# Design review of a minibinder against CheD

The surface this binder covers is made mostly of loops and helical segments, with exposed methionine, leucine and aromatic side chains among several arginines. It belongs to the probable chemoreceptor glutamine deamidase CheD from Caldinitratiruptor microaerophilus.

Target sequence, possibly one domain of the protein: MASGLRTVEVRMGQFRASRDAEVALETSSLGSCVAVALYDPEARVAGLCHILLDRESRFPGGVPERCADFAIPAALAEMVTLGASPERVVAHLAGGGNMFRGVTDPVYDVGSWNVAAAKEVLEALGIPVVTEDVGGSSPRRLRIEVATGHTSVHFPAGRGGA

Starting binder, 83 residues: MLEELPVLEFDGKEYRVTIEIRRNDGTPVTLTPDNIRVILASIYLALDQEGEDAAEMLEEAVLEILGLDREDVEIKVTIERLN

Structure prediction before any mutation:
């Protein structure tokens, strides 16, 4: 276990918040999904969302946690219960790729729509995006260490050997 | 229709996904850009599952997204790994 950190995985359609200095939050593989990591560097509270779609209202009977417009505010609210101040929170984005090979029709670029949706929600909440590693066609994972706010992007294909 | 989807890469593997759907009464199935986008996103969710149920899960998702009852349609989802 690197530096005593315990990894808490955030799978597709989930979000987590933590103030546990021994935790790192990490997504499962991001294809067209967007990871939004939220951090309050003073309170040392982290949130991580694994977003599949842009808006809750597009899902009949849906799972709102999958959507940017629900998950990001919900994660922020949970961070506030853990001692975060919304005014200090910054965001890191990763993912939003296009996994359909050899196409240019924008209907297949679900990832770009998810990135735009996440940015729209963050702007409405007043949360600046300070890093992004988005687009392209390579799956990746986003990790954030709760104690430090350090974020990193990994490729899931290197799991056992990475 | 979604019958001619491009080859999809997921987790280092290639897939051909086909989605065939028709109403039993012959009226057309109308797809909006939003519905298409949600259906395409649901393919990733289905492929992310570790079980053998991905095609059935995607059928159920498509019906829910389009607001269709299974008794009113013919639907067939095929997920073929191409290696």
């Amino acid at each position: 276990m690197a530096s005593g950190l315990r990894t808490v995985e955030v799978r597709m359609g989930q979000f987590r918040a933590s103030r546990d200095a021994e935790v790192a939050l990490e997504t499962s593989s991001l294809g067209s999904c967007v990871a939004v990591a939220l951090y309050d560097p003073e309170a040392r509270v982290a949130g991580l969302c694994h977003i599949l779609l842009d808006r809750e209202s597009r899902f009949p009977g849906g799972v709102p946690e999958r959507c940017a417009d629900f998950a990001i505010p919900a994660a922020l609210a949970e961070m506030v219960t853990l001692g975060a101040s919304p005014e200090r929170v910054v965001a890191h984005l990763a993912g939003g790729g296009n996994m359909f090979r050899g196409v240019t029709d924008p209907v297949y670029d679900v990832g770009s729509w998810n990135v735009a949706a996440a940015k729209e929600v963050l702007e409405a909440l007043g949360i600046p995006v300070v890093t992004e590693d988005v687009g392209g066609s390579s799956p990746r994972r986003l990790r954030i260490e709760v104690a430090t706010g350090h974020t990193s992007v990994h490729f899931p294909a290197g799991r056992g050997g990475a | 229709m979604l019958e001619e989807l491009p080859v999809l890469e997921f987790d280092g593997k290639e897939y051909r996904v086909t989605i065939e759907i028709r109403r039993n009464d012959g009226t057309p199935v109308t797809l909006t850009p939003d519905n298409i986008r949600v259906i395409l996103a649901s393919i990733y969710l289905a492929l992310d599952q570790e079980g053998e149920d991905a095609a059935e899960m995607l059928e159920e998702a498509v019906l829910e997204i389009l607001g269709l009852d299974r008794e009113d349609v013919e639907i067939k989802v095929t997920i073929e790994r191409l290696n």

The binder lays its first helix across this surface, while its second strand and the preceding loop form backbone hydrogen bonds with target Met99 and Arg101. All structures and binding effects here are computed predictions, not laboratory measurements. Each trial modifies the parent sequence, the best design up to that point, and is compared with it.

## 1. Arg37His

Binder Arg37, in the first helix, forms a salt bridge with target Asp54, rests against Val110 and Trp113, and lies near the like-charged Arg58. The Arg37His variant is predicted to bind about as well as the parent sequence, which stays. Histidine keeps the packing and hydrogen-bonds to target Arg58, so relief from repulsion may offset the lost salt bridge.

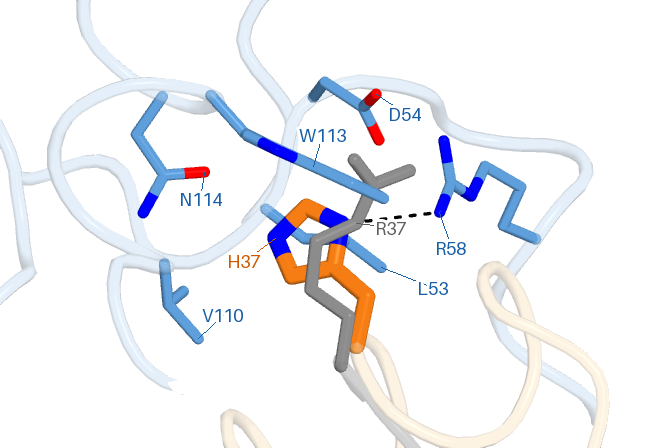
Arg37His beside target Asp54, Arg58 and Trp113, with the old side chain gray, the new one orange and target residues blue. Dashes in these pictures mark polar contacts in a single prediction; a bond that most other predictions lack is treated as absent in the text.

## 2. Arg37Met

Arg37Met replaces the same arginine, the partner of target Asp54, with an uncharged, flexible chain. The computed verdict is inconsequential, and the substitution is set aside. Methionine still meets target Val110 and Trp113. Elsewhere, binder Glu9 and Tyr44 gain polar contacts, while binder Val38 leaves target Phe59. The charge at position 37 appears dispensable.

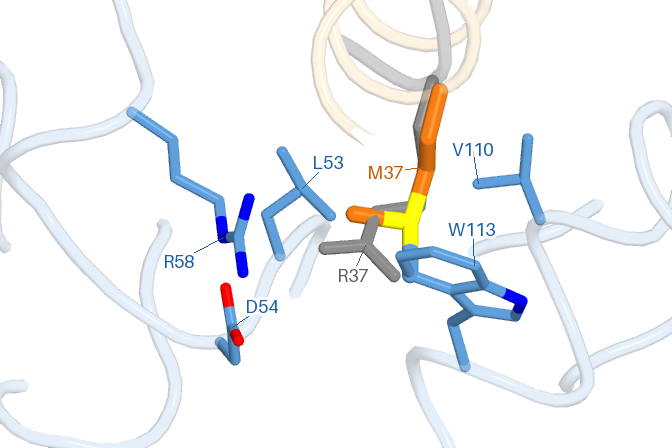
Arg37Met with target Asp54, Arg58, Val110 and Trp113.

## 3. Leu8Arg

Binder Leu8, in the second strand, sits against target Phe100. Leu8Arg is a predicted loss for binding and is dropped. The variant cannot be placed reliably on the target, so its contacts are unknown. A charged group plausibly fits poorly where leucine covers an aromatic ring.

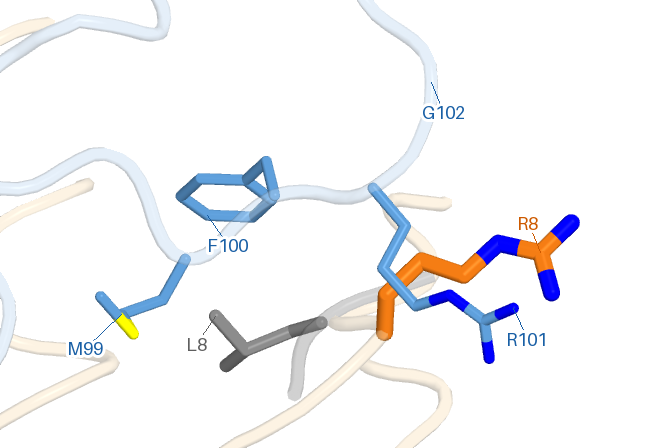
Leu8Arg, overlaid on the parent pose, with target Met99, Phe100 and Arg101.

## 4. Pro6Glu/Glu9Trp

The binder's loop residue Pro6 contacts target Phe100, Val103 and Tyr108, and its strand residue Glu9 pairs backbones with target Met99. In sum, Pro6Glu/Glu9Trp is a neutral change in the prediction and is not kept. Glutamate only grazes the target, whereas tryptophan lies against target Ser29, Met99 and Pro139, and the backbone pairing shifts. A loss and a gain may cancel, though neither substitution is tested alone.

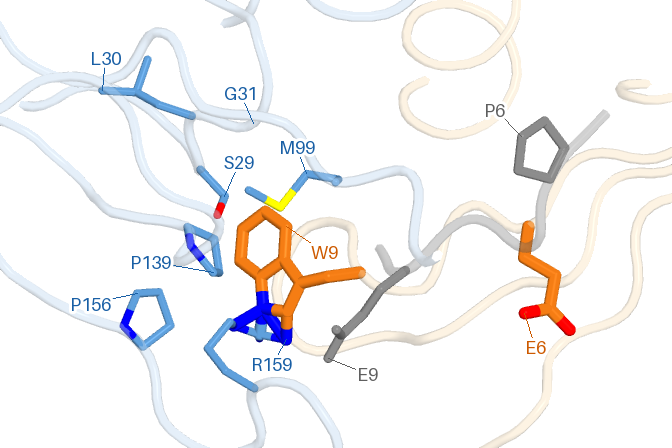
Pro6Glu/Glu9Trp with target Ser29, Met99, Pro139 and Arg159.

## 5. Asp48Asn

Binder Asp48, in the first helix, forms a salt bridge with target Arg11 and touches Met12. With Asp48Asn, the modelled complex holds about as before, and the parent sequence stands. Asparagine retains only the Met12 contact, suggesting that this salt bridge contributes little.

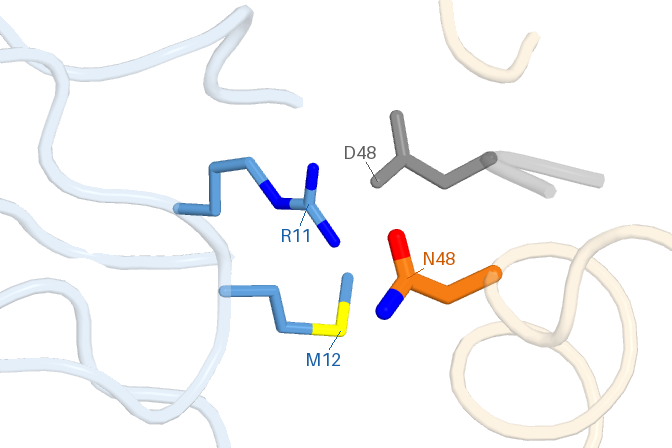
Asp48Asn with target Arg11 and Met12.

## 6. Leu8Lys/Glu64Pro

Binder Leu8 contacts target Phe100, and binder Glu64, in the second helix, contacts target Pro60. Leu8Lys/Glu64Pro seems to hurt predicted binding and is discarded. No dependable binding geometry emerges. Lysine may be as unsuitable as arginine at position 8, and proline may disrupt the helix, but their effects cannot be separated.

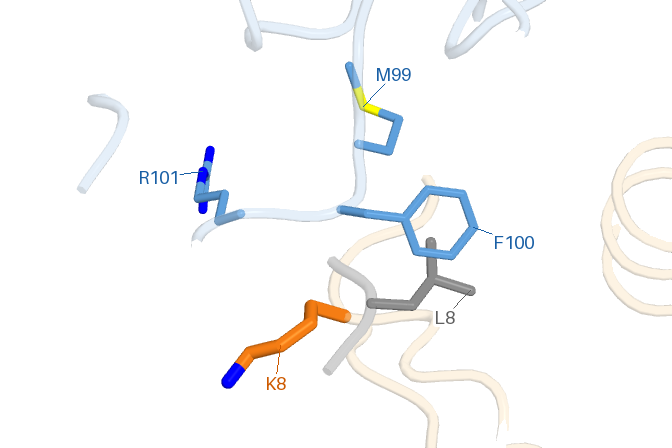
Leu8Lys with target Met99, Phe100 and Arg101.

## 7. Arg37Lys

Arg37Lys preserves the positive charge of the binder arginine that touches target Asp54, Val110 and Trp113. This variant is expected to bind about the same and is not adopted. Lysine keeps only the Trp113 contact, while binder Glu9 gains a salt bridge with target Arg159. Again, pairing with Asp54 looks unnecessary.

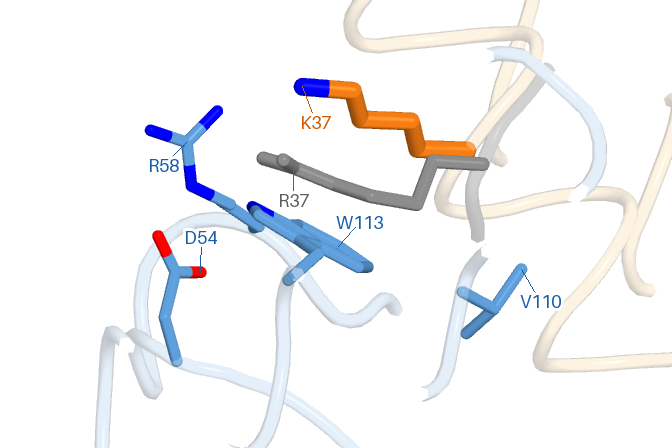
Arg37Lys with target Asp54, Arg58, Val110 and Trp113.

## 8. Ile36Met

Binder Ile36, in the first helix, rests on target Val107. The computed verdict on Ile36Met is beneficial, and the variant becomes the parent sequence. Methionine reaches target Tyr108 as well as Val107, so its longer, unbranched chain probably covers this hydrophobic patch more fully. The salt bridge between binder Asp48 and target Arg11 is absent here, though it returns in later models.

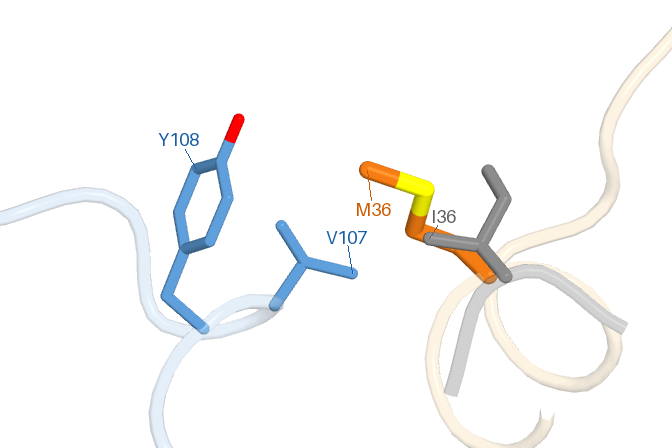
Ile36Met with target Val107 and Tyr108.

## 9. Tyr44Phe

Binder Tyr44, further along that helix, contacts target Ser32, Met99 and Phe100. Tyr44Phe is a large predicted gain for binding and joins Met36 in the parent sequence. The ring stays against Met99 and Phe100 but leaves Ser32, and binder Glu9 now also nestles against target Met99. The substitution removes only a hydroxyl, which is probably costly to bury among these nonpolar side chains.

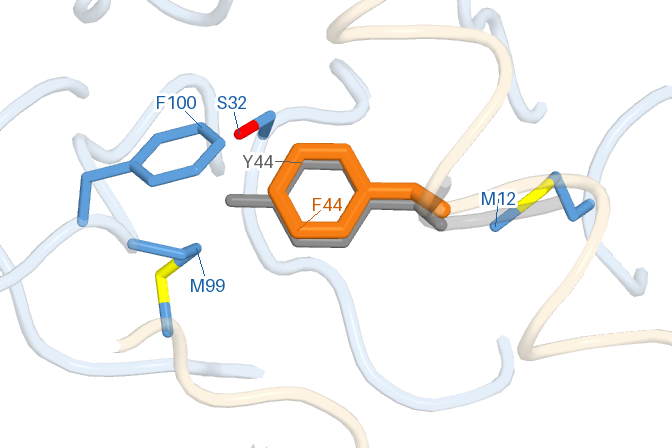
Tyr44Phe with target Met12, Ser32, Met99 and Phe100.

## 10. Leu8Phe/Asp48Asn

Binder Leu8 meets target Phe100, while binder Asp48 engages target Arg11 and Met12. Overall, Leu8Phe/Asp48Asn is a predicted setback and is not carried forward. Phenylalanine still touches Phe100, and asparagine loses the salt bridge. Binder Phe44 gains target Leu52, but binder Glu9 and Met36 lose their packing with target Met99 and Tyr108, respectively. Asp48Asn alone is neutral in an earlier parent sequence, so the bulkier ring is the likelier cause, although it is not isolated.

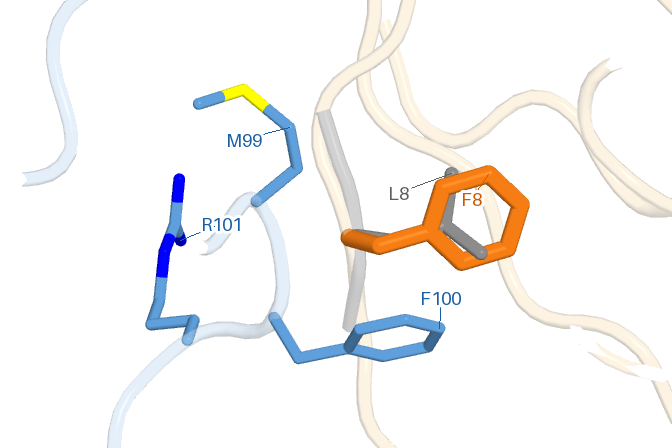
Leu8Phe with target Met99, Phe100 and Arg101.

## 11. Glu9Gln/Arg37Pro

Binder Glu9 now has a backbone bond and packing with target Met99, plus a salt bridge to Arg159. Binder Arg37 contacts target Asp54 and Trp113. Owing to Glu9Gln/Arg37Pro, the modelled complex weakens greatly, and the pair is rejected. Glutamine keeps only the backbone bond, and proline only Trp113. Binder Asp34 and Met36 also lose target Arg58 and Tyr108, respectively. This would fit proline distorting the helix, but the lost contacts at position 9 may contribute too.

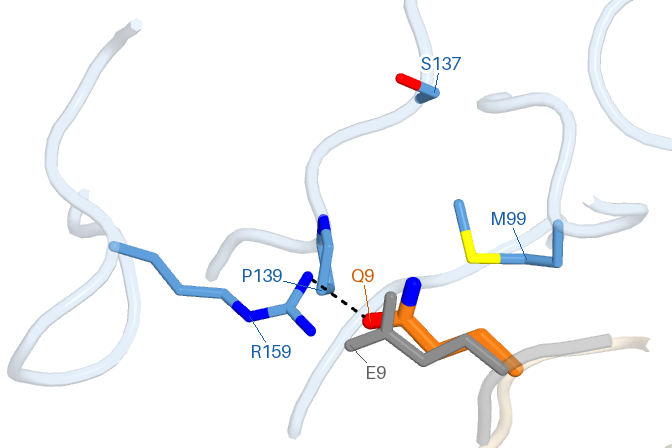
Glu9Gln with target Met99, Pro139 and Arg159.

## 12. Glu9Asp

Glu9Asp shortens the binder side chain that lies along target Met99 and reaches Arg159. The change seems to hurt computed binding, so glutamate stays. Aspartate keeps the backbone bond, but loses the Met99 packing and pairs with target Arg101 in place of Arg159. Negative charge alone appears insufficient without glutamate's reach.

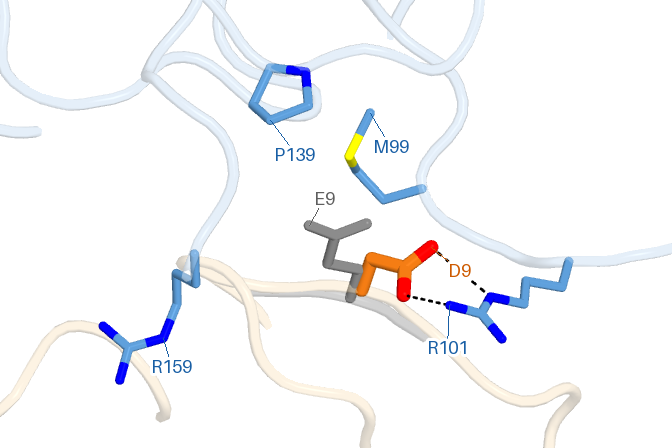
Glu9Asp with target Met99, Arg101 and Arg159.

## 13. Pro33Asp/Leu45Trp

In the binder's first helix, Pro33 just brushes target Val107 and Trp113, while Leu45 contacts target Met12, Leu52, Phe59 and Arg66. The Pro33Asp/Leu45Trp variant is predicted to bind better and becomes the parent sequence. Aspartate remains peripheral, and tryptophan exchanges Phe59 for target Val63 while keeping the other contacts. Its broad ring may fill this site better, and aspartate may suit the beginning of a helix, so neither can take sole credit.

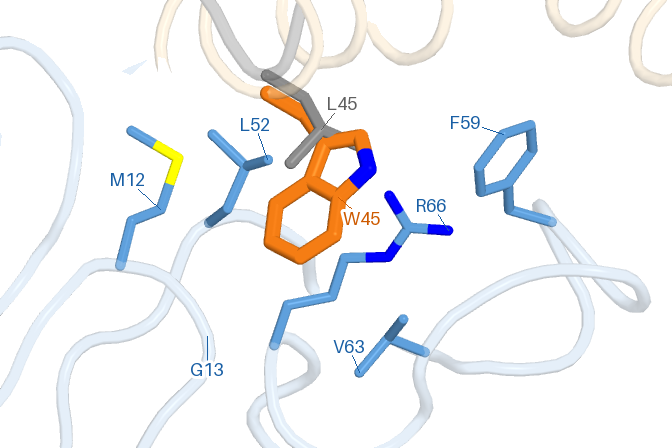
Leu45Trp with target Met12, Leu52, Phe59, Val63 and Arg66.

## 14. Glu14Arg

Binder Glu14, in the third strand, forms a salt bridge with target Arg101. The predicted verdict on Glu14Arg is detrimental, and glutamate is retained. The new arginine lies against Arg101, probably turning attraction into repulsion.

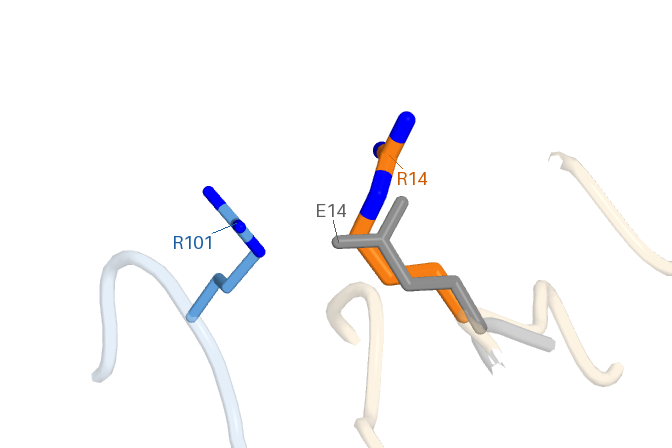
Glu14Arg with target Arg101.

## 15. Val38Thr

Binder Val38, in the first helix, leans on target Arg58. Val38Thr is modelled as binding-neutral, leaving the parent sequence unchanged. Threonine makes only glancing contact with target Leu53, Arg58 and Trp113, while binder Asp34 gains packing against Arg58, which may compensate.

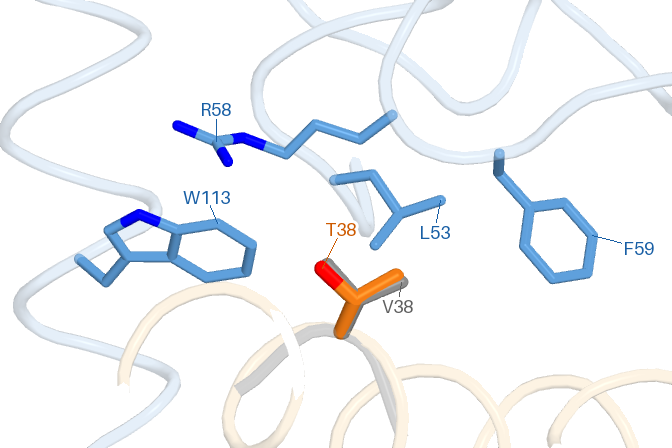
Val38Thr with target Leu53, Arg58, Phe59 and Trp113.

## The resulting design

The best design carries Pro33Asp/Ile36Met/Tyr44Phe/Leu45Trp. It is predicted to bind far better than the starting binder, and its interface is modelled with confidence.

Final sequence: MLEELPVLEFDGKEYRVTIEIRRNDGTPVTLTDDNMRVILASIFWALDQEGEDAAEMLEEAVLEILGLDREDVEIKVTIERLN

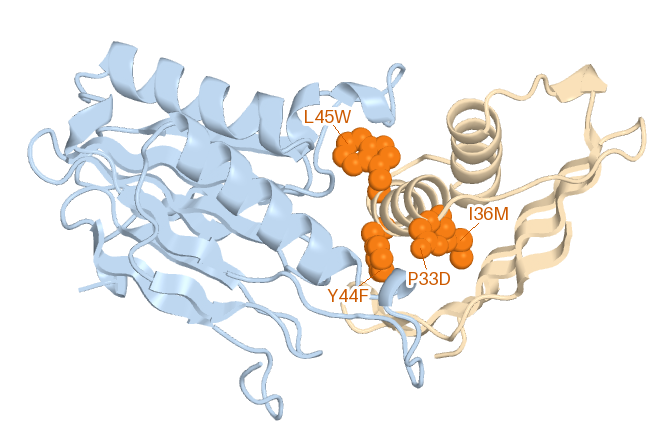
The final complex, with the target pale blue, the binder pale orange and side chains that differ from the start as orange spheres.

## What this target wants

The predictions favor a hydrophobic face on the binder's first helix. The clearest preferences are phenylalanine at 44, against target Met99 and Phe100, and methionine at 36, against target Val107 and Tyr108. Binder Trp45 is supported only together with Asp33. Binder Leu40 and Ala41 complete this face, though neither is varied.

On the binder's strands, the predictions favor leucine at 8 beside target Phe100, and glutamates at 9 and 14 facing target Arg159 and Arg101. Other polar contacts appear less important, since binder position 37 accepts histidine, methionine or lysine, and 48 accepts asparagine on its own. Position 38 also tolerates threonine.

The models argue against positive charge at binder positions 8 and 14 and a shorter acid at 9. Less certainly, because the evidence comes from paired substitutions, they also disfavor an aromatic ring at 8 and proline at helical positions 37 and 64.